Scientist: The target is an archaeal MoaD/ThiS family protein, and the binder is an antibody Fv.

Target: MLVKVRAFAQFREILGKEMDMNIPEGSTVLSLLRSIGASSPAFREQAFAGSGGPNDYILLMINRKRIDPLNDLSILLNEGDELAIFPPVAGG

Starting Fv: VH: EVQLVESGGGVVQPGGSLRLSCAASGFTLRDLGSSWIRQAPGKGLEWVSGISSYKGNTYYRDSVKGRFTISRDNSRKTLYLQMNSLRAEDTAVYYCARRAVDEDTGRTKAYWGQGTTVTVSS VL: DIVMTQTPLSLPVTPGEPASISCRSNQDDEYGVGEDYTEWYLQKPGQSPRLLIYKLSKRASGVPDRFSGSGAGTDFTLRISRVEAEDVGVYYCMQPSFDSSTFGQGTKVDIK

Structure prediction before any mutation:
Amino acid sequence: MLVKVRAFAQFREILGKEMDMNIPEGSTVLSLLRSIGASSPAFREQAFAGSGGPNDYILLMINRKRIDPLNDLSILLNEGDELAIFPPVAGG
Amino acid sequence: EVQLVESGGGVVQPGGSLRLSCAASGFTLRDLGSSWIRQAPGKGLEWVSGISSYKGNTYYRDSVKGRFTISRDNSRKTLYLQMNSLRAEDTAVYYCARRAVDEDTGRTKAYWGQGTTVTVSS
Amino acid sequence: DIVMTQTPLSLPVTPGEPASISCRSNQDDEYGVGEDYTEWYLQKPGQSPRLLIYKLSKRASGVPDRFSGSGAGTDFTLRISRVEAEDVGVYYCMQPSFDSSTFGQGTKVDIK
């Protein structure tokens, strides 16, 4: 199935503004994020924790609806879904 | 646990320079971003400068652009603030702050040092 | 530039009672997600600031559940369901962005 990934701020330098990804039917948010991380060490370094999932300081949205990076990872993706990814912010 | 310790503060005349350092002790956590925040006597917190974890992009409040330079060493264990052309209004306690990932939980942690004092007076 | 405005600037409290602090930003960030990164800090007398709330409503590790954060758009609130004597100090809202950060001016919380 085809999904769209949109990156924002410094993730645009790492991933590009937008990409279409062909993923298996039944894929979850987590499996999509891991697929991106497998092809992009820089994304993995910024977005993930040692637990193998994302850290909670990134911002994730599915079809413009915010999801929790720690608790909403088992959401199933559908054909034509859009994932938006924002990086950790630099402020203190 | 991780502790941040600032050093390099002191008394300096207007137009002078100081270099602040912020050293991490304990094990190193994966950095999400580092910054300097200052607090003038009796005043609130004011963000001064930041450096991103990816590519080390640097950011400054307008009042310090061109005078202050944030940097870090290659190991990312020490954060610096080079302060040039110091003014009376730069008098403050300077804190370093680091945002990091708890690798076990994925949760964000914030660390602050105890601060180093900069006094700019004639 | 984003400006964070806190009200009240001084908040006398009675232990056991609820308290709240408001914070307003003058604008959103360029991506419309600034609210999702809003944070709250407590600086106790003679201490460095301590993170209480990050990403609008997440309590930092070790922060009691009497503290909660909320907000919508440009209006943010920190609530303390039952104030304790140890909660005195100066509270700051802060909004980090991708190229800067902005603190509110602080709210001093004292026992009446």

Where is the site?

Colleague: It spans the helical stretches around Q10 and Q46, the loop around D56 and Y57, strand residues F8, L59 and F86, and the tail ending at G92. Binder residues carry H: or L: and are numbered sequentially along each chain; target residues have no prefix. All structures and binding effects here, however believable, are computed rather than measured.

Scientist: The first step is H:R99L, in CDR-H3, where the arginine rests against Y57. What happens?

Colleague: Predicted affinity falls, so the starting design remains the baseline. Leucine still meets Y57, but the L:K58 salt bridge to D56 disappears. Arginine may suit an aromatic ring near an acidic residue better.

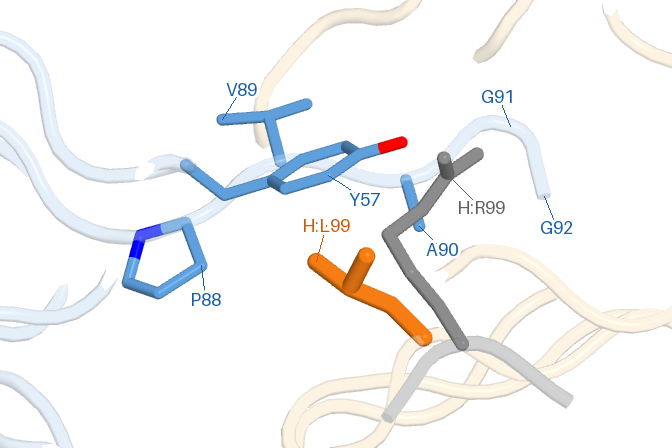
H:R99L near Y57 and the tail, with the old side chain gray, the new one orange and target residues blue. In every panel, a dashed line is a polar contact in that particular model; the description keeps to bonds found in a majority of the models.

Scientist: What about H:R107K with H:A110R? The arginine lies against D56, and the alanine has no lasting contact.

Colleague: The pair is predicted to strengthen binding and becomes the baseline. Lysine stays on D56, while H:R110, H:S35 and L:S97 gain hydrogen bonds to the tail's backbone. Securing the tail plausibly helps, though this step cannot separate the mutations.

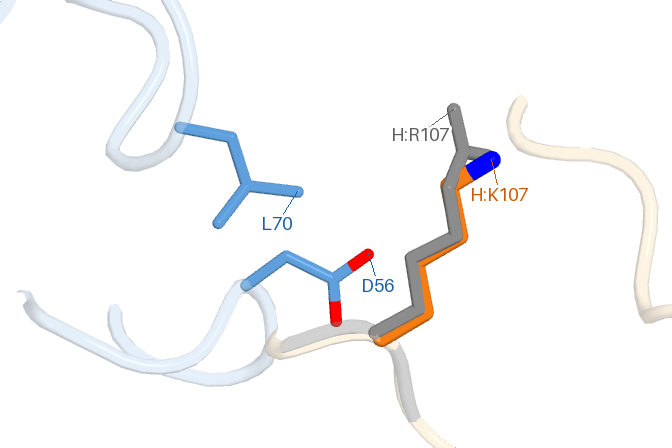
H:R107K beside D56 and L70.

Scientist: In CDR-L1, L:Y31R replaces a tyrosine packed against F8, A9 and F86.

Colleague: Predicted affinity falls sharply, and the tyrosine stays. Arginine only grazes F8. This nonpolar patch probably needs a broad ring and offers little to a charge.

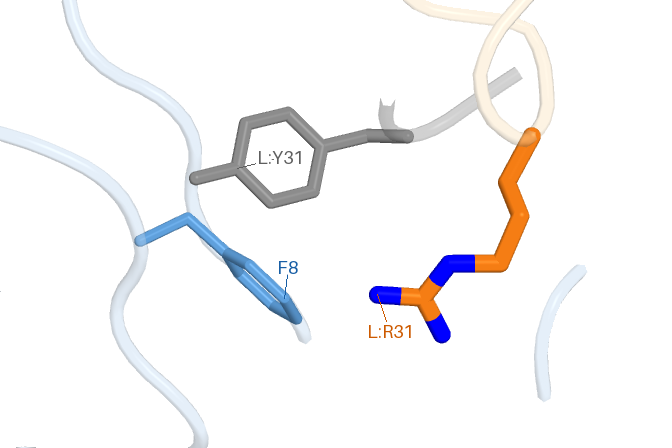
L:Y31R near F8, with the old binder overlaid on the new pose.

Scientist: Next come H:E103D and L:Y54I. The glutamate touches A49 and bonds to the G50 and S51 backbone; the framework tyrosine hydrogen-bonds to D56.

Colleague: Together they are expected to reduce affinity, so neither is kept. Aspartate holds G50 but loses S51, and isoleucine, lacking a hydroxyl, merely brushes D56 and Y57. Either loss could be responsible.

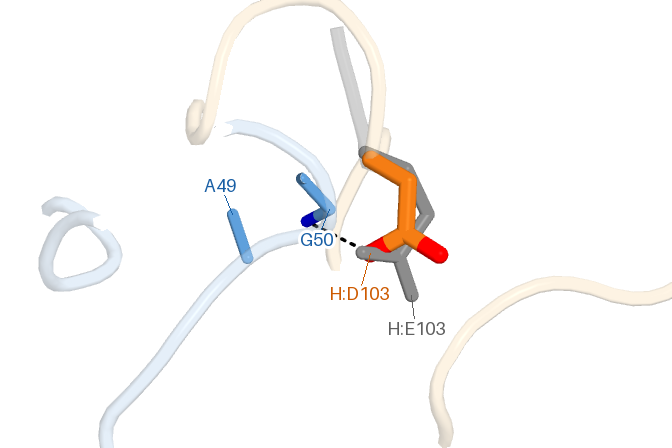
H:E103D beside A49 and G50.

Scientist: And L:E35A with L:S101Q? The glutamate skims R66, and the serine has no steady partner at this point.

Colleague: This step is predicted to be helpful, and both enter the baseline. Alanine makes no stable contact, while glutamine bonds to the backbone of A90 and G92, although H:S35 lets go of G92. The longer reach may explain the gain, but neither mutation is tested alone.

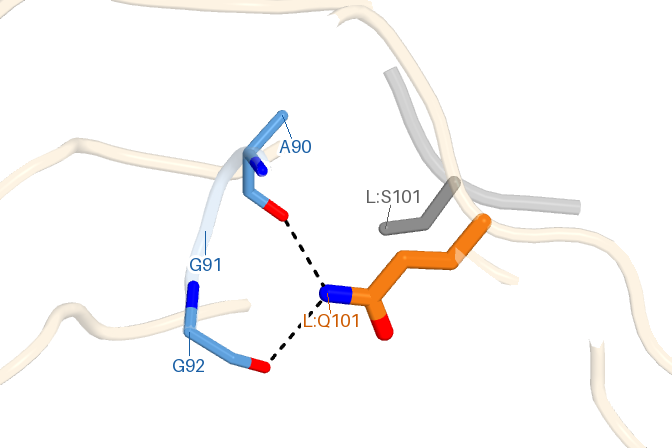
L:S101Q beside A90, G91 and G92.

Scientist: H:G33E changes a glycine just touching G91 and G92, while L:Y54V replaces the tyrosine bonded to D56.

Colleague: They are predicted to weaken binding greatly and are dropped. Glutamate meets A90 and valine meets Y57, but the tyrosine's bond is gone, as are those from H:S35 and H:R110 to the tail. Crowding of the tail may compound the loss at D56.

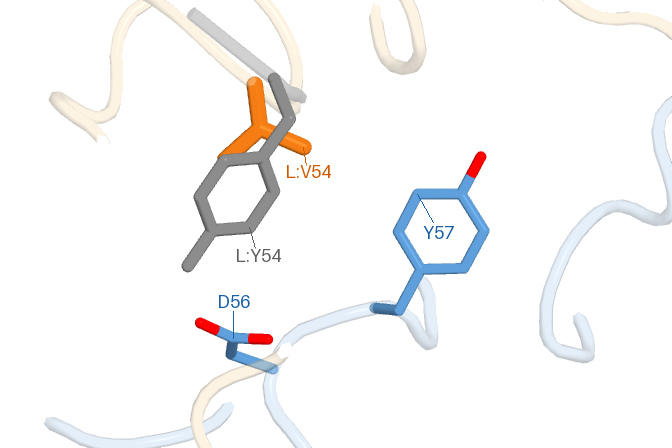
L:Y54V beside D56 and Y57.

Scientist: How does L:P96G fare? That CDR-L3 proline sits against V89.

Colleague: Predicted affinity rises, making this the baseline. Glycine hardly touches V89, but H:S34 gains a backbone bond with G91, H:R30 meets A49, and H:L32 meets Q46. Removing the rigid ring may let the target settle toward CDR-H1.

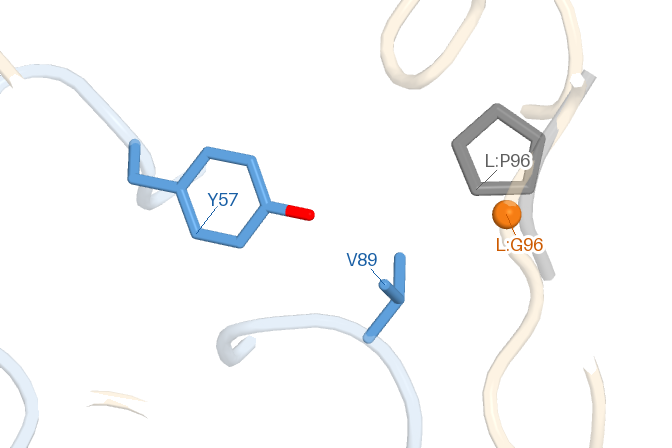
L:P96G beside Y57 and V89.

Scientist: H:D102W and L:D99W replace aspartates that graze A49 and A90, respectively.

Colleague: Predicted affinity is about level, and the baseline stands. H:W102 finds no steady partner, and L:W99 only brushes Q10 and A90. Large rings apparently add little without a surface to cover.

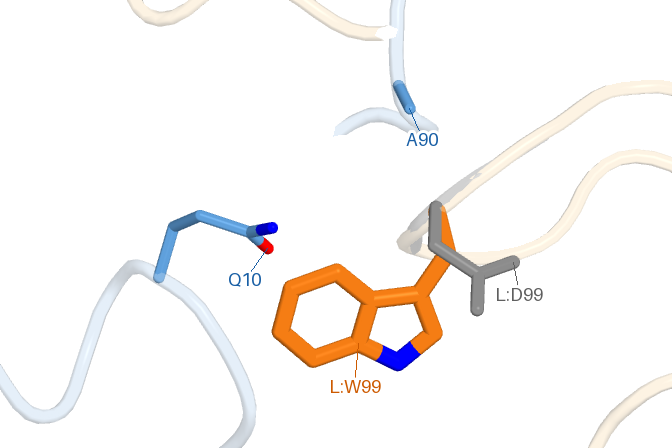
L:D99W near Q10 and A90.

Scientist: What of H:N57G with H:E103Q? The asparagine is barely within reach of E13, and the glutamate holds G50 and S51.

Colleague: They are predicted to be harmless, but are not adopted. Glycine loses the marginal contact, while glutamine preserves the backbone bonds. The charge at H:103 therefore seems dispensable.

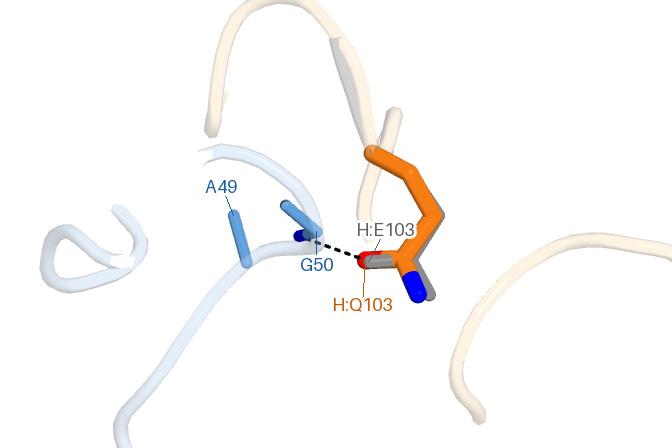
H:E103Q beside A49 and G50.

Scientist: Now H:V101G and L:G96S. The valine nestles against A49 and N55, and the glycine lightly touches V89.

Colleague: The combination is predicted to be harmful and is set aside. Serine packs against V89, but the valine's contacts vanish, along with a backbone bond between H:E103 and G50. Lost CDR-H3 support or renewed bulk at L:96 could explain it.

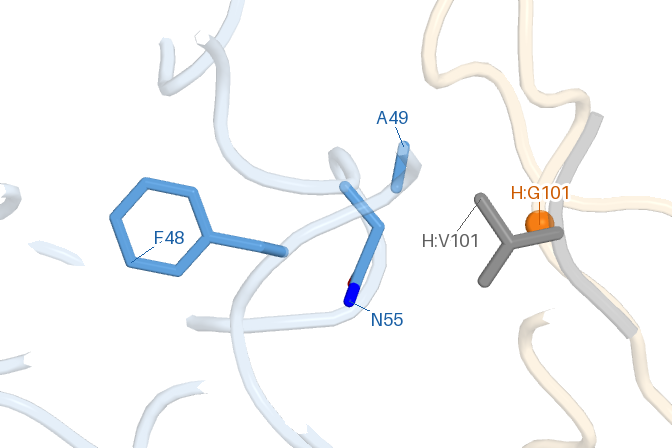
H:V101G near F48, A49 and N55.

Scientist: H:S53R replaces a serine grazing E45 and Q46, and L:G96E changes the glycine beside V89.

Colleague: Expect a large reduction in affinity; the baseline holds. Arginine forms a salt bridge with E45, and glutamate bonds to Y57 and packs against V89, yet CDR-H1 loses contacts with A49, Q46 and G91. Burying a charge beside V89 may be costly, though the arginine could also disturb the fit.

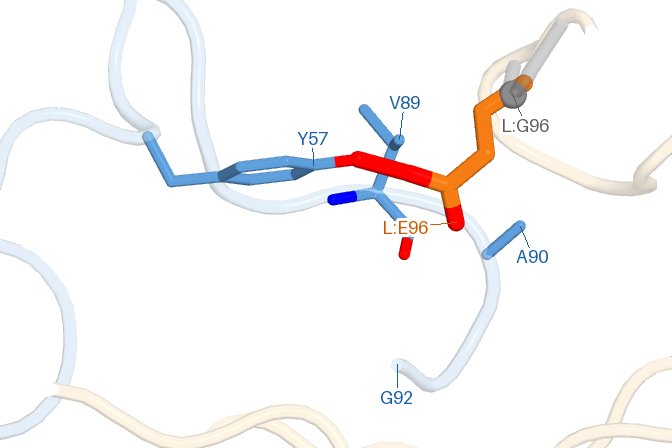
L:G96E among Y57, V89, A90 and G92.

Scientist: What about H:Y54I with H:R110S? This CDR-H2 tyrosine covers I14, A42 and Q46, and the arginine bonds to G92.

Colleague: Predicted affinity hardly moves, so neither is retained. Isoleucine packs against Q10, F11, I14 and Q46, while serine leaves the tail. New contacts might offset that loss, or the arginine's bond may matter little here.

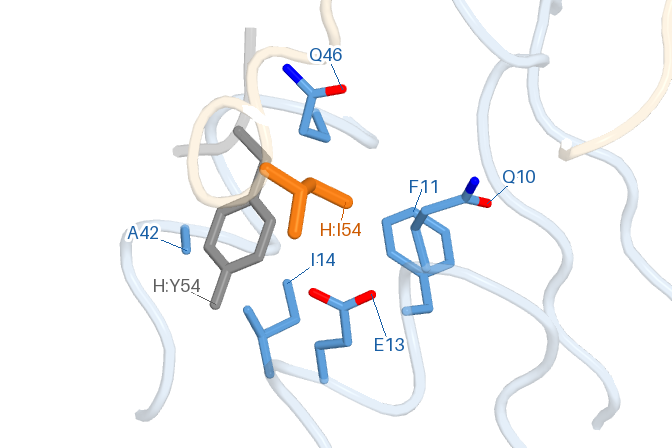
H:Y54I among Q10, F11, I14 and Q46.

Scientist: And H:Y54H alone, replacing that same tyrosine on I14, A42 and Q46?

Colleague: It is predicted to be harmless, leaving the baseline unchanged. Histidine keeps I14 and Q46, which suggests that a smaller ring covers enough of this surface.

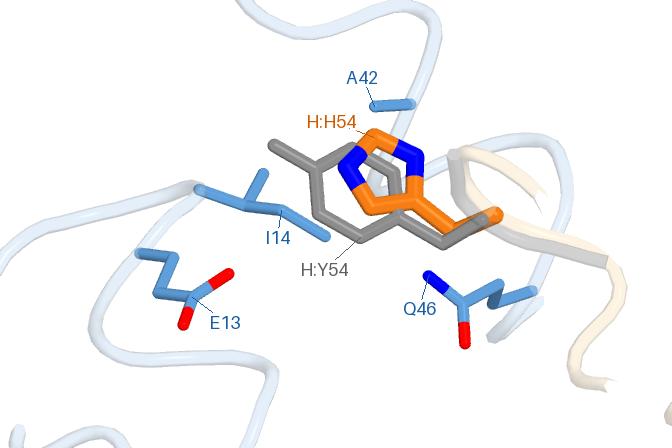
H:Y54H beside I14, A42 and Q46.

Scientist: H:G106N changes a glycine whose backbone bonds to D56. With it, L:F98G replaces a phenylalanine that packs against A9, F86, P87 and V89 and bonds through its backbone to Q10.

Colleague: This step is expected to reduce affinity and is discarded. Asparagine keeps D56 and adds A49 and S51, but H:E103 loses its backbone pairing, and L:G98 only skims Q10 and A90. Uncovering the nonpolar patch is a likely cost, though not an isolated one.

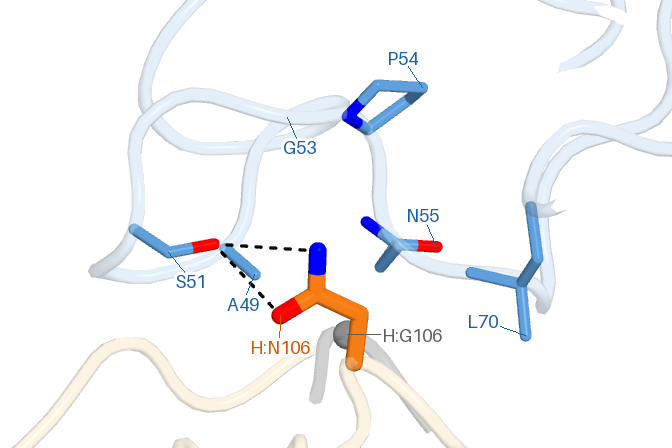
H:G106N near A49, S51 and N55.

Scientist: H:K107R restores arginine where lysine lies against D56. Does it matter?

Colleague: Predicted binding is much the same, and lysine stays. Arginine just brushes D56 and L70, while L:K58 regains its salt bridge to D56. This hints that H:A110R supplied the earlier gain, although the background has since changed.

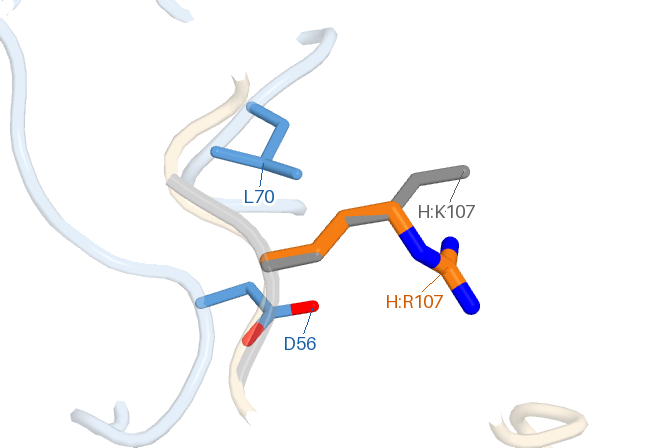
H:K107R beside D56 and L70.

Scientist: H:S34F replaces the CDR-H1 serine whose backbone bonds to G91.

Colleague: No clear change in affinity is predicted, and it is not carried forward. Phenylalanine scarcely touches G91, but H:S52 picks up a bond there, perhaps compensating.

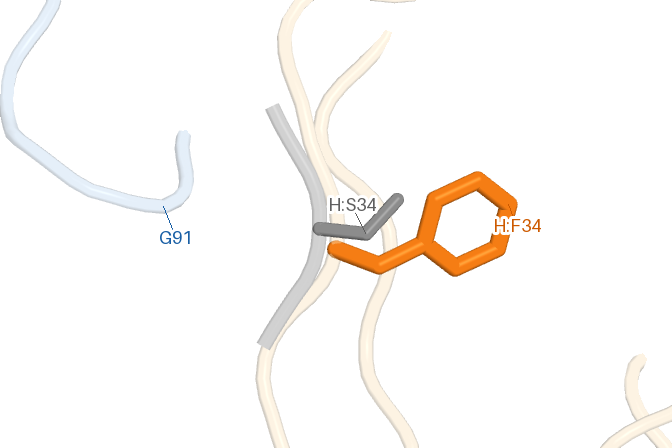
H:S34F beside G91.

Scientist: Which design is best overall?

Colleague: The one carrying H:R107K, H:A110R, L:E35A, L:S101Q and L:P96G. It is predicted to bind far better than the start, with a confidently modelled interface.

Final Fv: VH: EVQLVESGGGVVQPGGSLRLSCAASGFTLRDLGSSWIRQAPGKGLEWVSGISSYKGNTYYRDSVKGRFTISRDNSRKTLYLQMNSLRAEDTAVYYCARRAVDEDTGKTKRYWGQGTTVTVSS VL: DIVMTQTPLSLPVTPGEPASISCRSNQDDEYGVGADYTEWYLQKPGQSPRLLIYKLSKRASGVPDRFSGSGAGTDFTLRISRVEAEDVGVYYCMQGSFDSQTFGQGTKVDIK

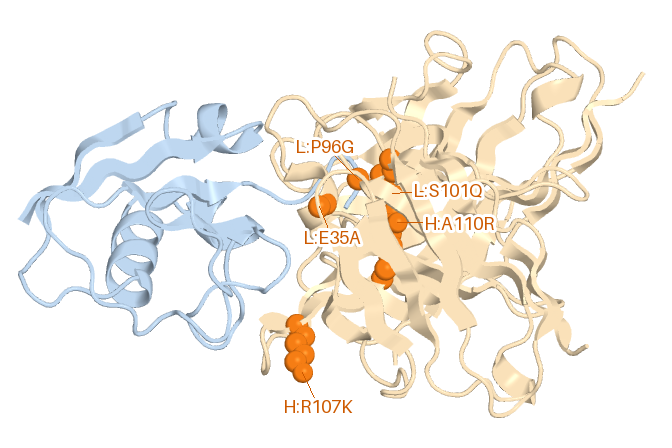
The final complex, with the target pale blue, the binder pale orange and changed side chains as orange spheres.

Scientist: So what does this target want?

Colleague: The predictions favor aromatic cover over the patch around F8, F86 and V89, most clearly from L:Y31 and probably from L:F98. Around A49 to Y57, they favor arginine at H:99 and, less certainly, a nonpolar side chain at H:101, glutamate or glutamine at H:103, and the hydrogen-bonding tyrosine at L:54. The tail appears to prefer polar partners for its backbone, such as L:Q101 and H:R110, with glycine at L:96 leaving room. H:54 and H:107 tolerate some variation.

They argue against swapping interface aromatics on the light chain for charged or smaller residues, and probably against crowding acidic side chains around the tail. An added salt bridge or larger ring need not improve predicted binding, especially when existing contacts are lost.